# Changing a nanobody against a bacterial secondary thiamine-phosphate synthase enzyme

The target is a bacterial secondary thiamine-phosphate synthase enzyme: MVITRVFEIKTDGKLTLIDISGQVERLLRNSRLAEGIVTVFIPGNTVALTTVTCEGGKTSNQEQIWQKLQIFGSEPAETQLKTALIGTSLTVPFSRGQMHLDTWQQIVLVDFGQGERWHQITVQMQGE

The starting nanobody, numbered sequentially rather than by an antibody scheme: EVQLVESGGGLVQAGGSLRLSCVASGIDDDLLQMAWYRQPPGNERDWVATILDETTYYADSVKGRFTVSRDNAKNTLYLQMNSLEPEDTATYYCWDFAYRIWGQGTLVTVSS

All structures and binding effects here come from computation, and none has been measured.

## Candidate 1: F97K

F97K replaces the binder's Phe97, a CDR3 residue that rests against target Glu8. In comparison to the parent (the best design so far, here the starting nanobody), the candidate shows a large loss of predicted affinity.

No reliable complex emerges. Lysine looks like a natural partner for glutamate, but this position probably needs nonpolar packing more than an opposite charge. The parent stays.

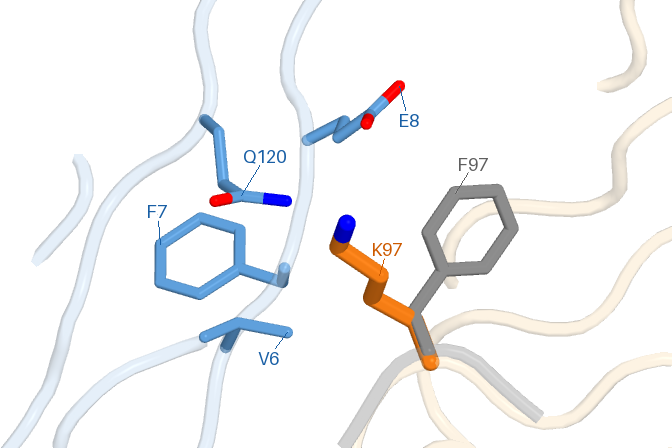
F97K on the parent's pose, with the old side chain gray, the new one orange, and target Val6, Phe7, Glu8 and Gln120 blue. Dashes in these pictures mark polar contacts in a single prediction; only those that persist from model to model count as bonds in the text.

## Candidate 2: L31Y

Leu31, in the binder's CDR1, only grazes target Arg26. Given L31Y, the candidate is expected to fall short of the parent in binding.

Its placement on the target is uncertain, and so faint an original contact does not explain the loss. Leucine may help to shape the loop, and it is kept.

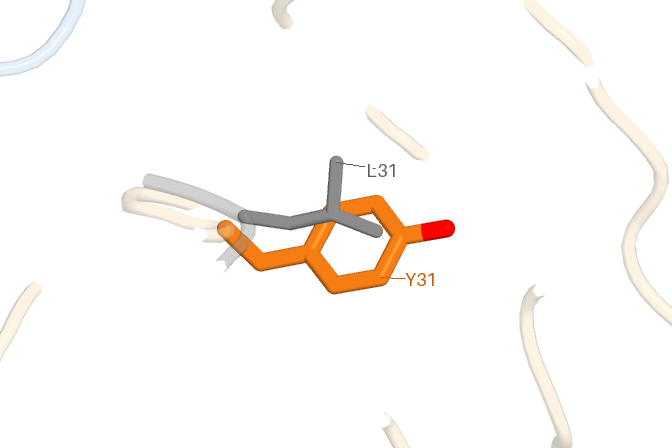
L31Y on the parent's pose, with no target residue near enough to draw.

## Candidate 3: Q33V

The binder's Gln33, in CDR1, lies against target Glu8 and hydrogen-bonds to its backbone. When Q33V is assessed, the candidate is predicted to bind far less strongly than the parent.

There is no dependable structure to inspect, but valine's short hydrocarbon side chain cannot make that hydrogen bond, which is a likely cause. Glutamine remains.

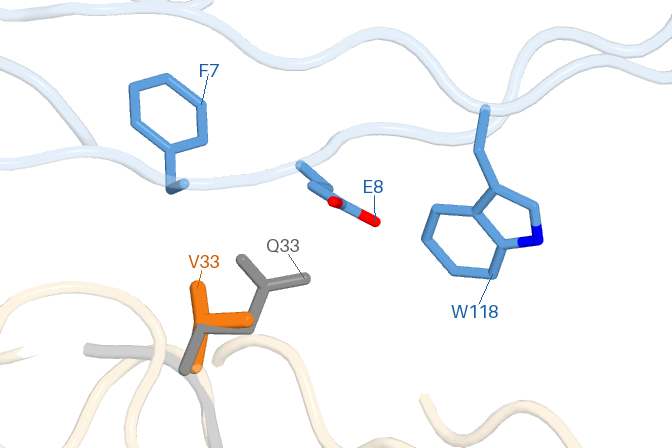
Q33V on the parent's pose, beside target Phe7, Glu8 and Trp118.

## Candidate 4: D28P, D53E and E54D

This candidate combines D28P in CDR1 with D53E and E54D in CDR2. Binder Asp28 and Asp53 form salt bridges with target Arg32 and Arg26 respectively, while binder Glu54 has no steady partner. The new complex is likely about as tight as the parent's.

Pro28 leans on target Arg32, Glu53 only brushes target Gly22, Gln23 and Arg26, and Asp54 finds no lasting contact. Both salt bridges seem dispensable, although the changes could be offsetting one another. None is carried forward.

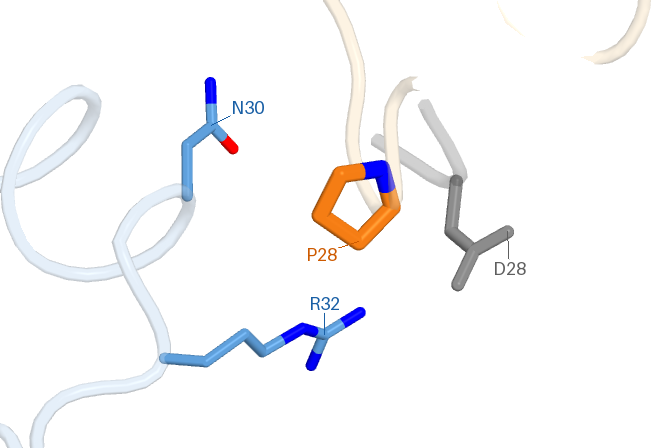
D28P beside target Asn30 and Arg32.

## Candidate 5: A98V

Ala98, in the binder's CDR3, sits against target Arg5 and shares a backbone-to-backbone hydrogen bond with target Val6. Once A98V is in the sequence, affinity is expected to be much lower.

The candidate cannot be placed with confidence. Valine branches right beside the backbone, which may be awkward where the two chains run so close. The change is dropped.

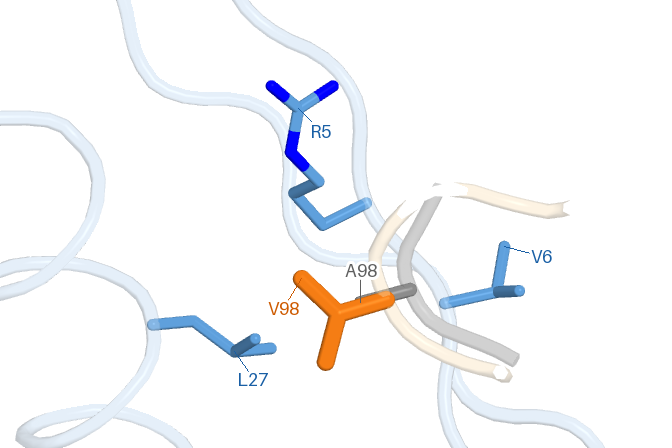
A98V on the parent's pose, near target Arg5, Val6 and Leu27.

## Candidate 6: L52I

L52I alters the binder's Leu52, a CDR2 residue in light contact with target Glu8, Ile9 and Gln23. The predicted consequence is greatly weakened binding.

No convincing binding mode is found, and those light contacts hardly account for it. Because leucine and isoleucine are isomers, side-chain shape is the probable issue. The parent keeps leucine.

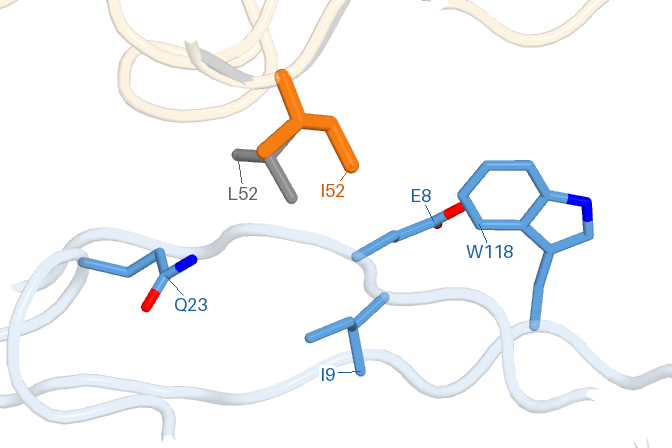
L52I on the parent's pose, with target Glu8, Ile9, Gln23 and Trp118.

## Candidate 7: L31K

L31K puts a positive charge in place of binder Leu31, which skims target Arg26. Compared with the parent, the candidate shows a steep drop in computed affinity.

Its position on the target is unresolved. Repulsion from the arginine is possible, but uncharged tyrosine also does poorly here, so a structural role for leucine fits both results better. Leu31 stays.

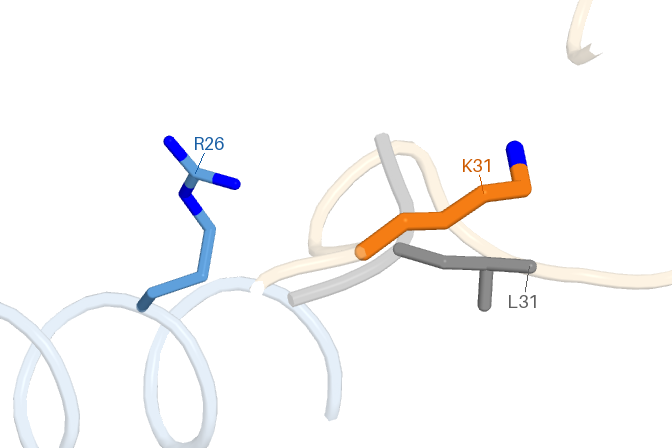
L31K on the parent's pose, near target Arg26.

## Candidate 8: Y57W

Tyr57, in the binder's CDR2, lies against target Lys10 and Trp118. Given Y57W, the candidate is expected to surpass the parent in binding.

Trp57 keeps both partners, and binder Leu52 now settles against target Gln23. The larger ring plausibly covers more of the lysine's hydrocarbon stem and the target's own tryptophan, improving a contact that already exists. This candidate becomes the parent.

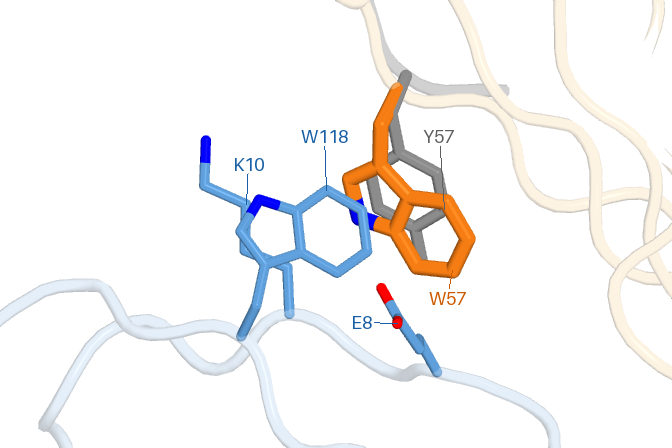
Y57W with target Glu8, Lys10 and Trp118.

## Candidate 9: F97V

F97V shrinks the binder's Phe97, whose ring meets target Glu8. Assessed for binding, the candidate is predicted to hold the target more strongly than the parent.

Val97 touches target Val6 as well as Glu8, so the smaller residue gains a partner. A compact nonpolar side chain may let CDR3 sit more snugly along this target strand. F97V joins Y57W in the parent.

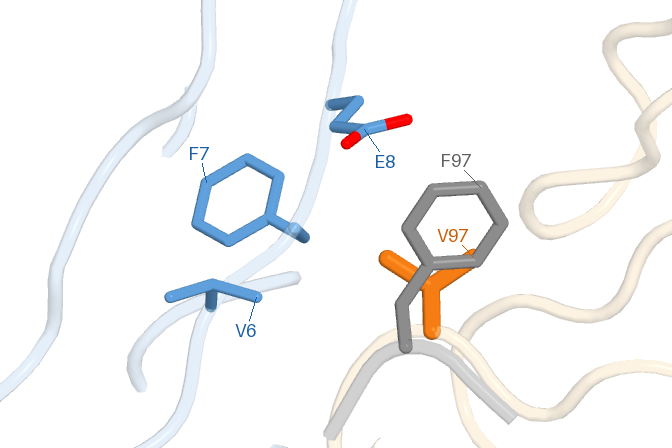
F97V beside target Val6, Phe7 and Glu8.

## Candidate 10: D53E, A98D and Y99R

In the current parent, Asp53 hydrogen-bonds to target Gln23 and pairs with target Arg26, while binder Ala98 and Tyr99 both rest on target Arg5. With D53E, A98D and Y99R, the complex is likely far looser.

Asp98 now lies against target Leu27. Glu53 only grazes target Gly22 and Gln23, Arg99 just reaches target Asn30, and binder Leu32 loses its contact with target Phe7. CDR3 appears to have slipped off Arg5, perhaps partly through repulsion between the arginines, but no single change can be blamed. All are discarded.

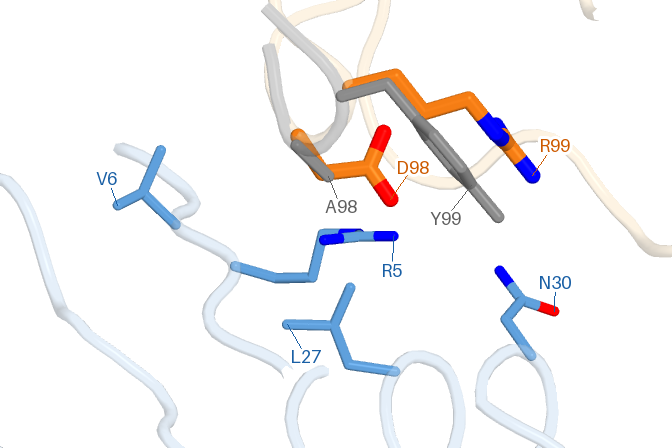
A98D and Y99R with target Arg5, Val6, Leu27 and Asn30.

## Candidate 11: L52V

The binder's Leu52 now rests against target Gln23. Once L52V shortens it, predicted affinity is much lower.

No trustworthy complex results. Valine, like isoleucine, branches at the first side-chain carbon, so both may lack the shape that lets leucine fit here. The parent is unchanged.

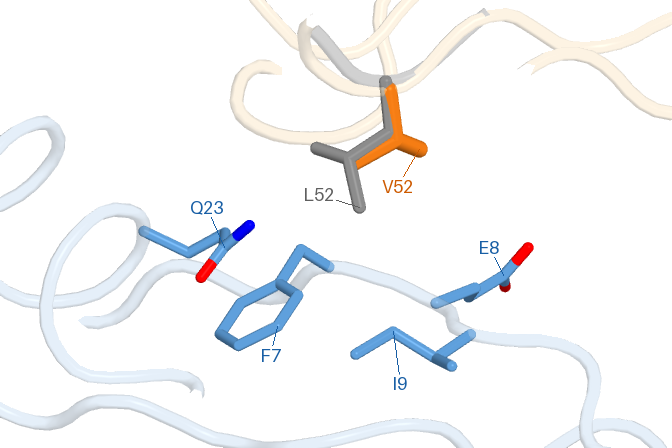
L52V on the parent's pose, with target Phe7, Glu8, Ile9 and Gln23.

## Candidate 12: D28E, D30E and A98P

D28E and D30E lengthen two acidic CDR1 residues, and A98P stiffens CDR3. In the parent, Asp28 lightly touches target Arg32, Asp30 brushes target Arg26 and Asn30, and Ala98 sits on target Arg5. The predicted consequence is strengthened binding.

Glu28 still only skims target Arg32. Glu30 lies along target Arg26, forms a salt bridge with it, and makes a backbone hydrogen bond to target Asn30. Pro98 contacts target Arg5, Val6 and Leu27. Glutamate's reach and proline's rigid nonpolar ring could each help, but this candidate cannot separate them. All three changes enter the parent.

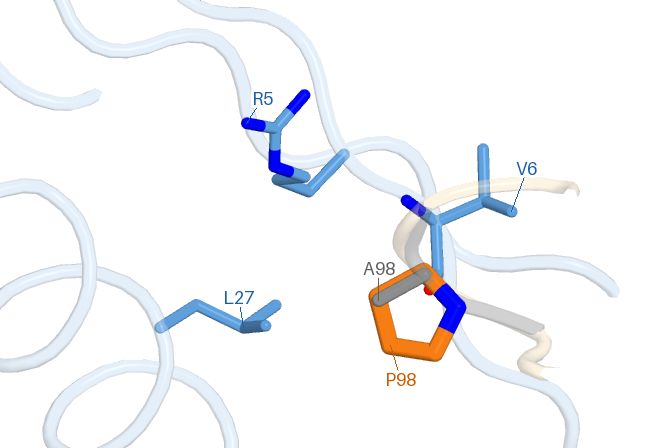
A98P with target Arg5, Val6 and Leu27.

## Candidate 13: V97W

V97W places the largest side chain where binder Val97 meets target Val6 and Glu8. Relative to the parent, the candidate shows a large loss of modelled affinity.

It has no well-defined position on the target. Tryptophan probably needs more room than this strand allows, however well it suits binder position 57. Valine is retained.

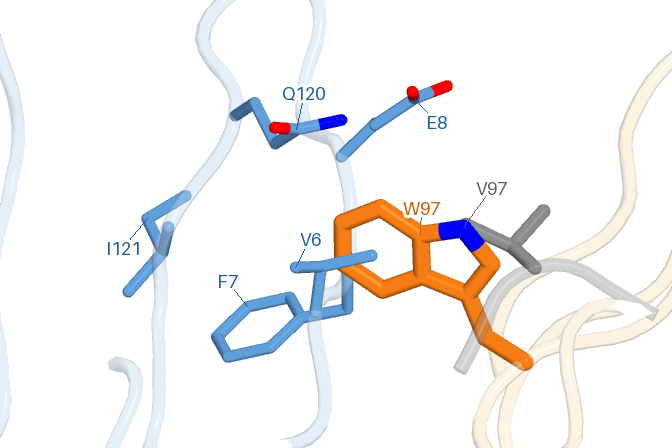
V97W on the parent's pose, with target Val6, Phe7, Glu8, Gln120 and Ile121.

## Candidate 14: V97F

V97F restores the original phenylalanine in place of binder Val97, which touches target Val6 and Glu8. Given this reversal, the candidate is expected to fall far short of the parent in binding.

Phe97 keeps only Glu8, and binder Pro98 also loses target Val6, although binder Asp29 gains a contact with target Asn30. The ring seems to lift CDR3 away from Val6, disturbing its neighbor's packing along with its own. Val97 stays.

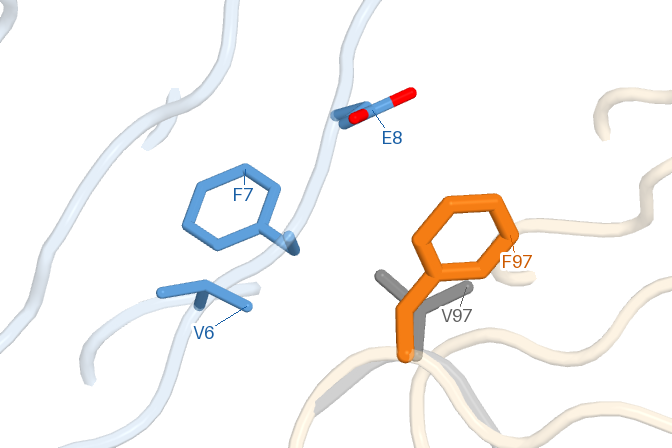
V97F beside target Val6, Phe7 and Glu8.

## Candidate 15: L32F, L52I and P98R

L32F, L52I and P98R alter one residue in each CDR. Binder Leu32 nestles among target Phe7, Gln23, Arg26 and Leu27; Leu52 meets target Ile9 and Gln23; and Pro98 covers target Arg5, Val6 and Leu27. On assessment, the candidate is predicted to bind far less strongly than the parent.

No credible arrangement emerges. L52I alone is very damaging in an earlier parent and might suffice here, so little can be concluded about the other two changes. None is kept.

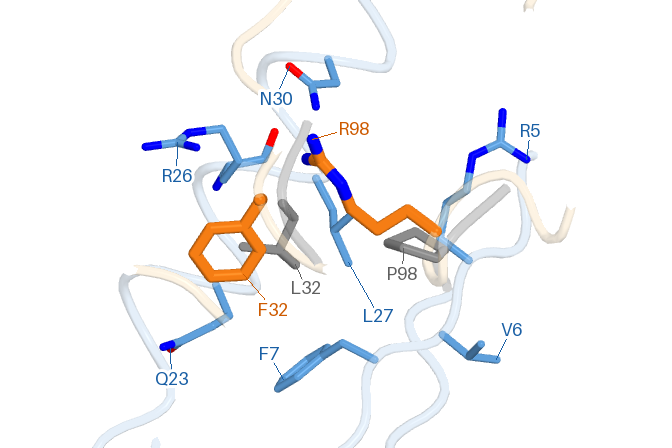
P98R and L32F on the parent's pose, with target Arg5, Val6, Phe7, Gln23, Arg26, Leu27 and Asn30.

## Candidate 16: L52F

L52F introduces an aromatic ring where binder Leu52 contacts target Ile9 and Gln23. The resulting complex is likely much looser than the parent's.

Phe52 keeps target Gln23 but trades Ile9 for Phe7. Binder Ile27, Glu30 and Leu32 lose their packing against target Asn30, Arg26 and Phe7 respectively. New contacts from binder Asp29 to target Asn30 and from binder Thr50 to target Trp118 apparently do not compensate. The ring may displace Leu32 and unsettle CDR1, again suggesting a site fitted to leucine. The change is dropped.

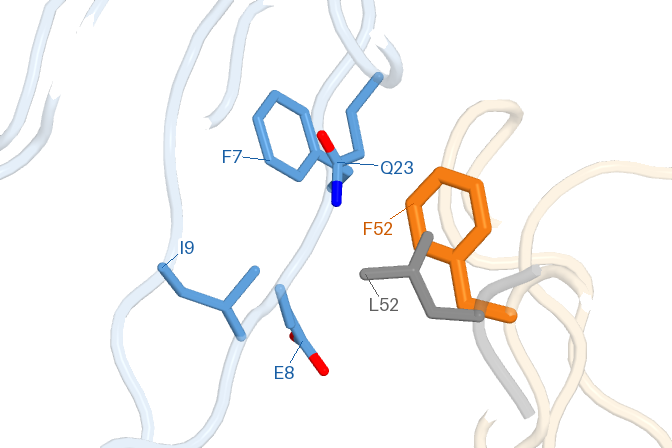
L52F with target Phe7, Glu8, Ile9 and Gln23.

## Candidate 17: P98E

The binder's Pro98 lies across target Arg5, Val6 and Leu27. With P98E in the sequence, affinity is expected to be lower.

Glu98 keeps target Arg5 and Leu27 and hydrogen-bonds to target Asn30, but it loses Val6 and makes no salt bridge with the arginine. Binder Asp29 replaces Ile27 against target Asn30, and binder Glu30 no longer lies along target Arg26. Proline's compact ring probably suits this partly nonpolar patch better than a flexible acid does. Pro98 remains.

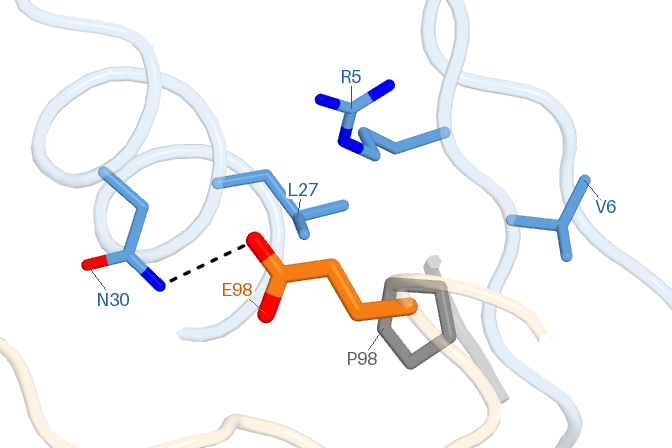
P98E with target Arg5, Val6, Leu27 and Asn30.

## Candidate 18: E30L

E30L removes the charge of binder Glu30, which has packing and a salt bridge with target Arg26, plus a backbone hydrogen bond to target Asn30. The predicted consequence is roughly preserved binding.

Leu30 retains only the backbone bond. The salt bridge therefore seems to add little, perhaps because water competes for both charges. This hints that A98P matters more than D30E in candidate 12, without proving it. The parent stays.

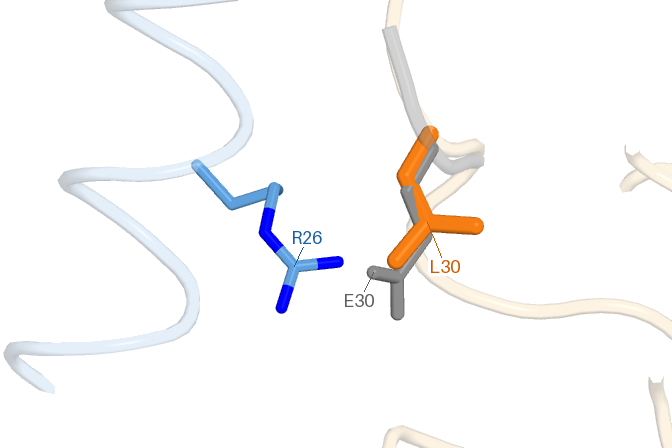
E30L beside target Arg26.

## The resulting design and what the target wants

The best design is candidate 12, which carries D28E, D30E, Y57W, F97V and A98P. Its interface is modelled with confidence, and it is predicted to bind far better than the starting nanobody.

Its sequence is: EVQLVESGGGLVQAGGSLRLSCVASGIEDELLQMAWYRQPPGNERDWVATILDETTWYADSVKGRFTVSRDNAKNTLYLQMNSLEPEDTATYYCWDVPYRIWGQGTLVTVSS

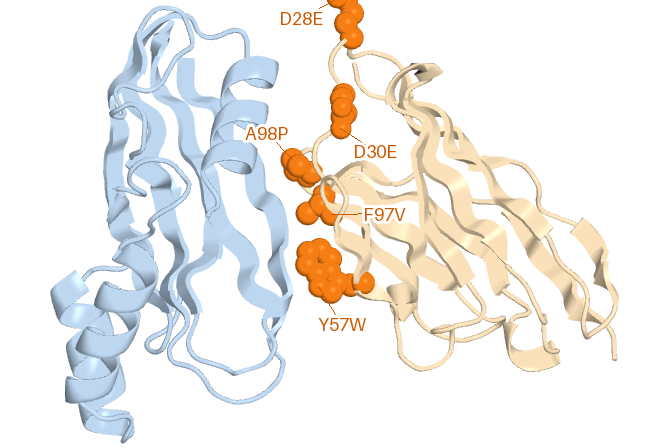
The final complex, with the target pale blue, the binder pale orange and the side chains that differ from the start as orange spheres.

The predictions favor a binder that fits closely along the target strand from Arg5 to Lys10, the nearby Trp118, and the helix from Gln23 to Asn30. In the binder's CDR3, they favor compact, nonpolar Val97 and Pro98 against target Val6, with Tyr99 on target Arg5. In CDR2, they favor leucine at 52 and a broad tryptophan ring at 57, which covers target Ile9, Lys10 and Trp118; the binder's framework Trp47 also meets Trp118. In CDR1, they favor keeping Leu31 and the hydrogen bond from Gln33 to the backbone of target Glu8. Binder Leu32 bridges strand and helix, though it is never changed alone.

The predictions disfavor aromatic rings or lysine at binder position 97, valine or glutamate at 98, valine at 33, and every replacement tried for Leu31 and Leu52. Salt bridges from binder positions 28, 30 and 53 appear more negotiable, so side-chain fit seems to matter more on this surface than added charge pairs.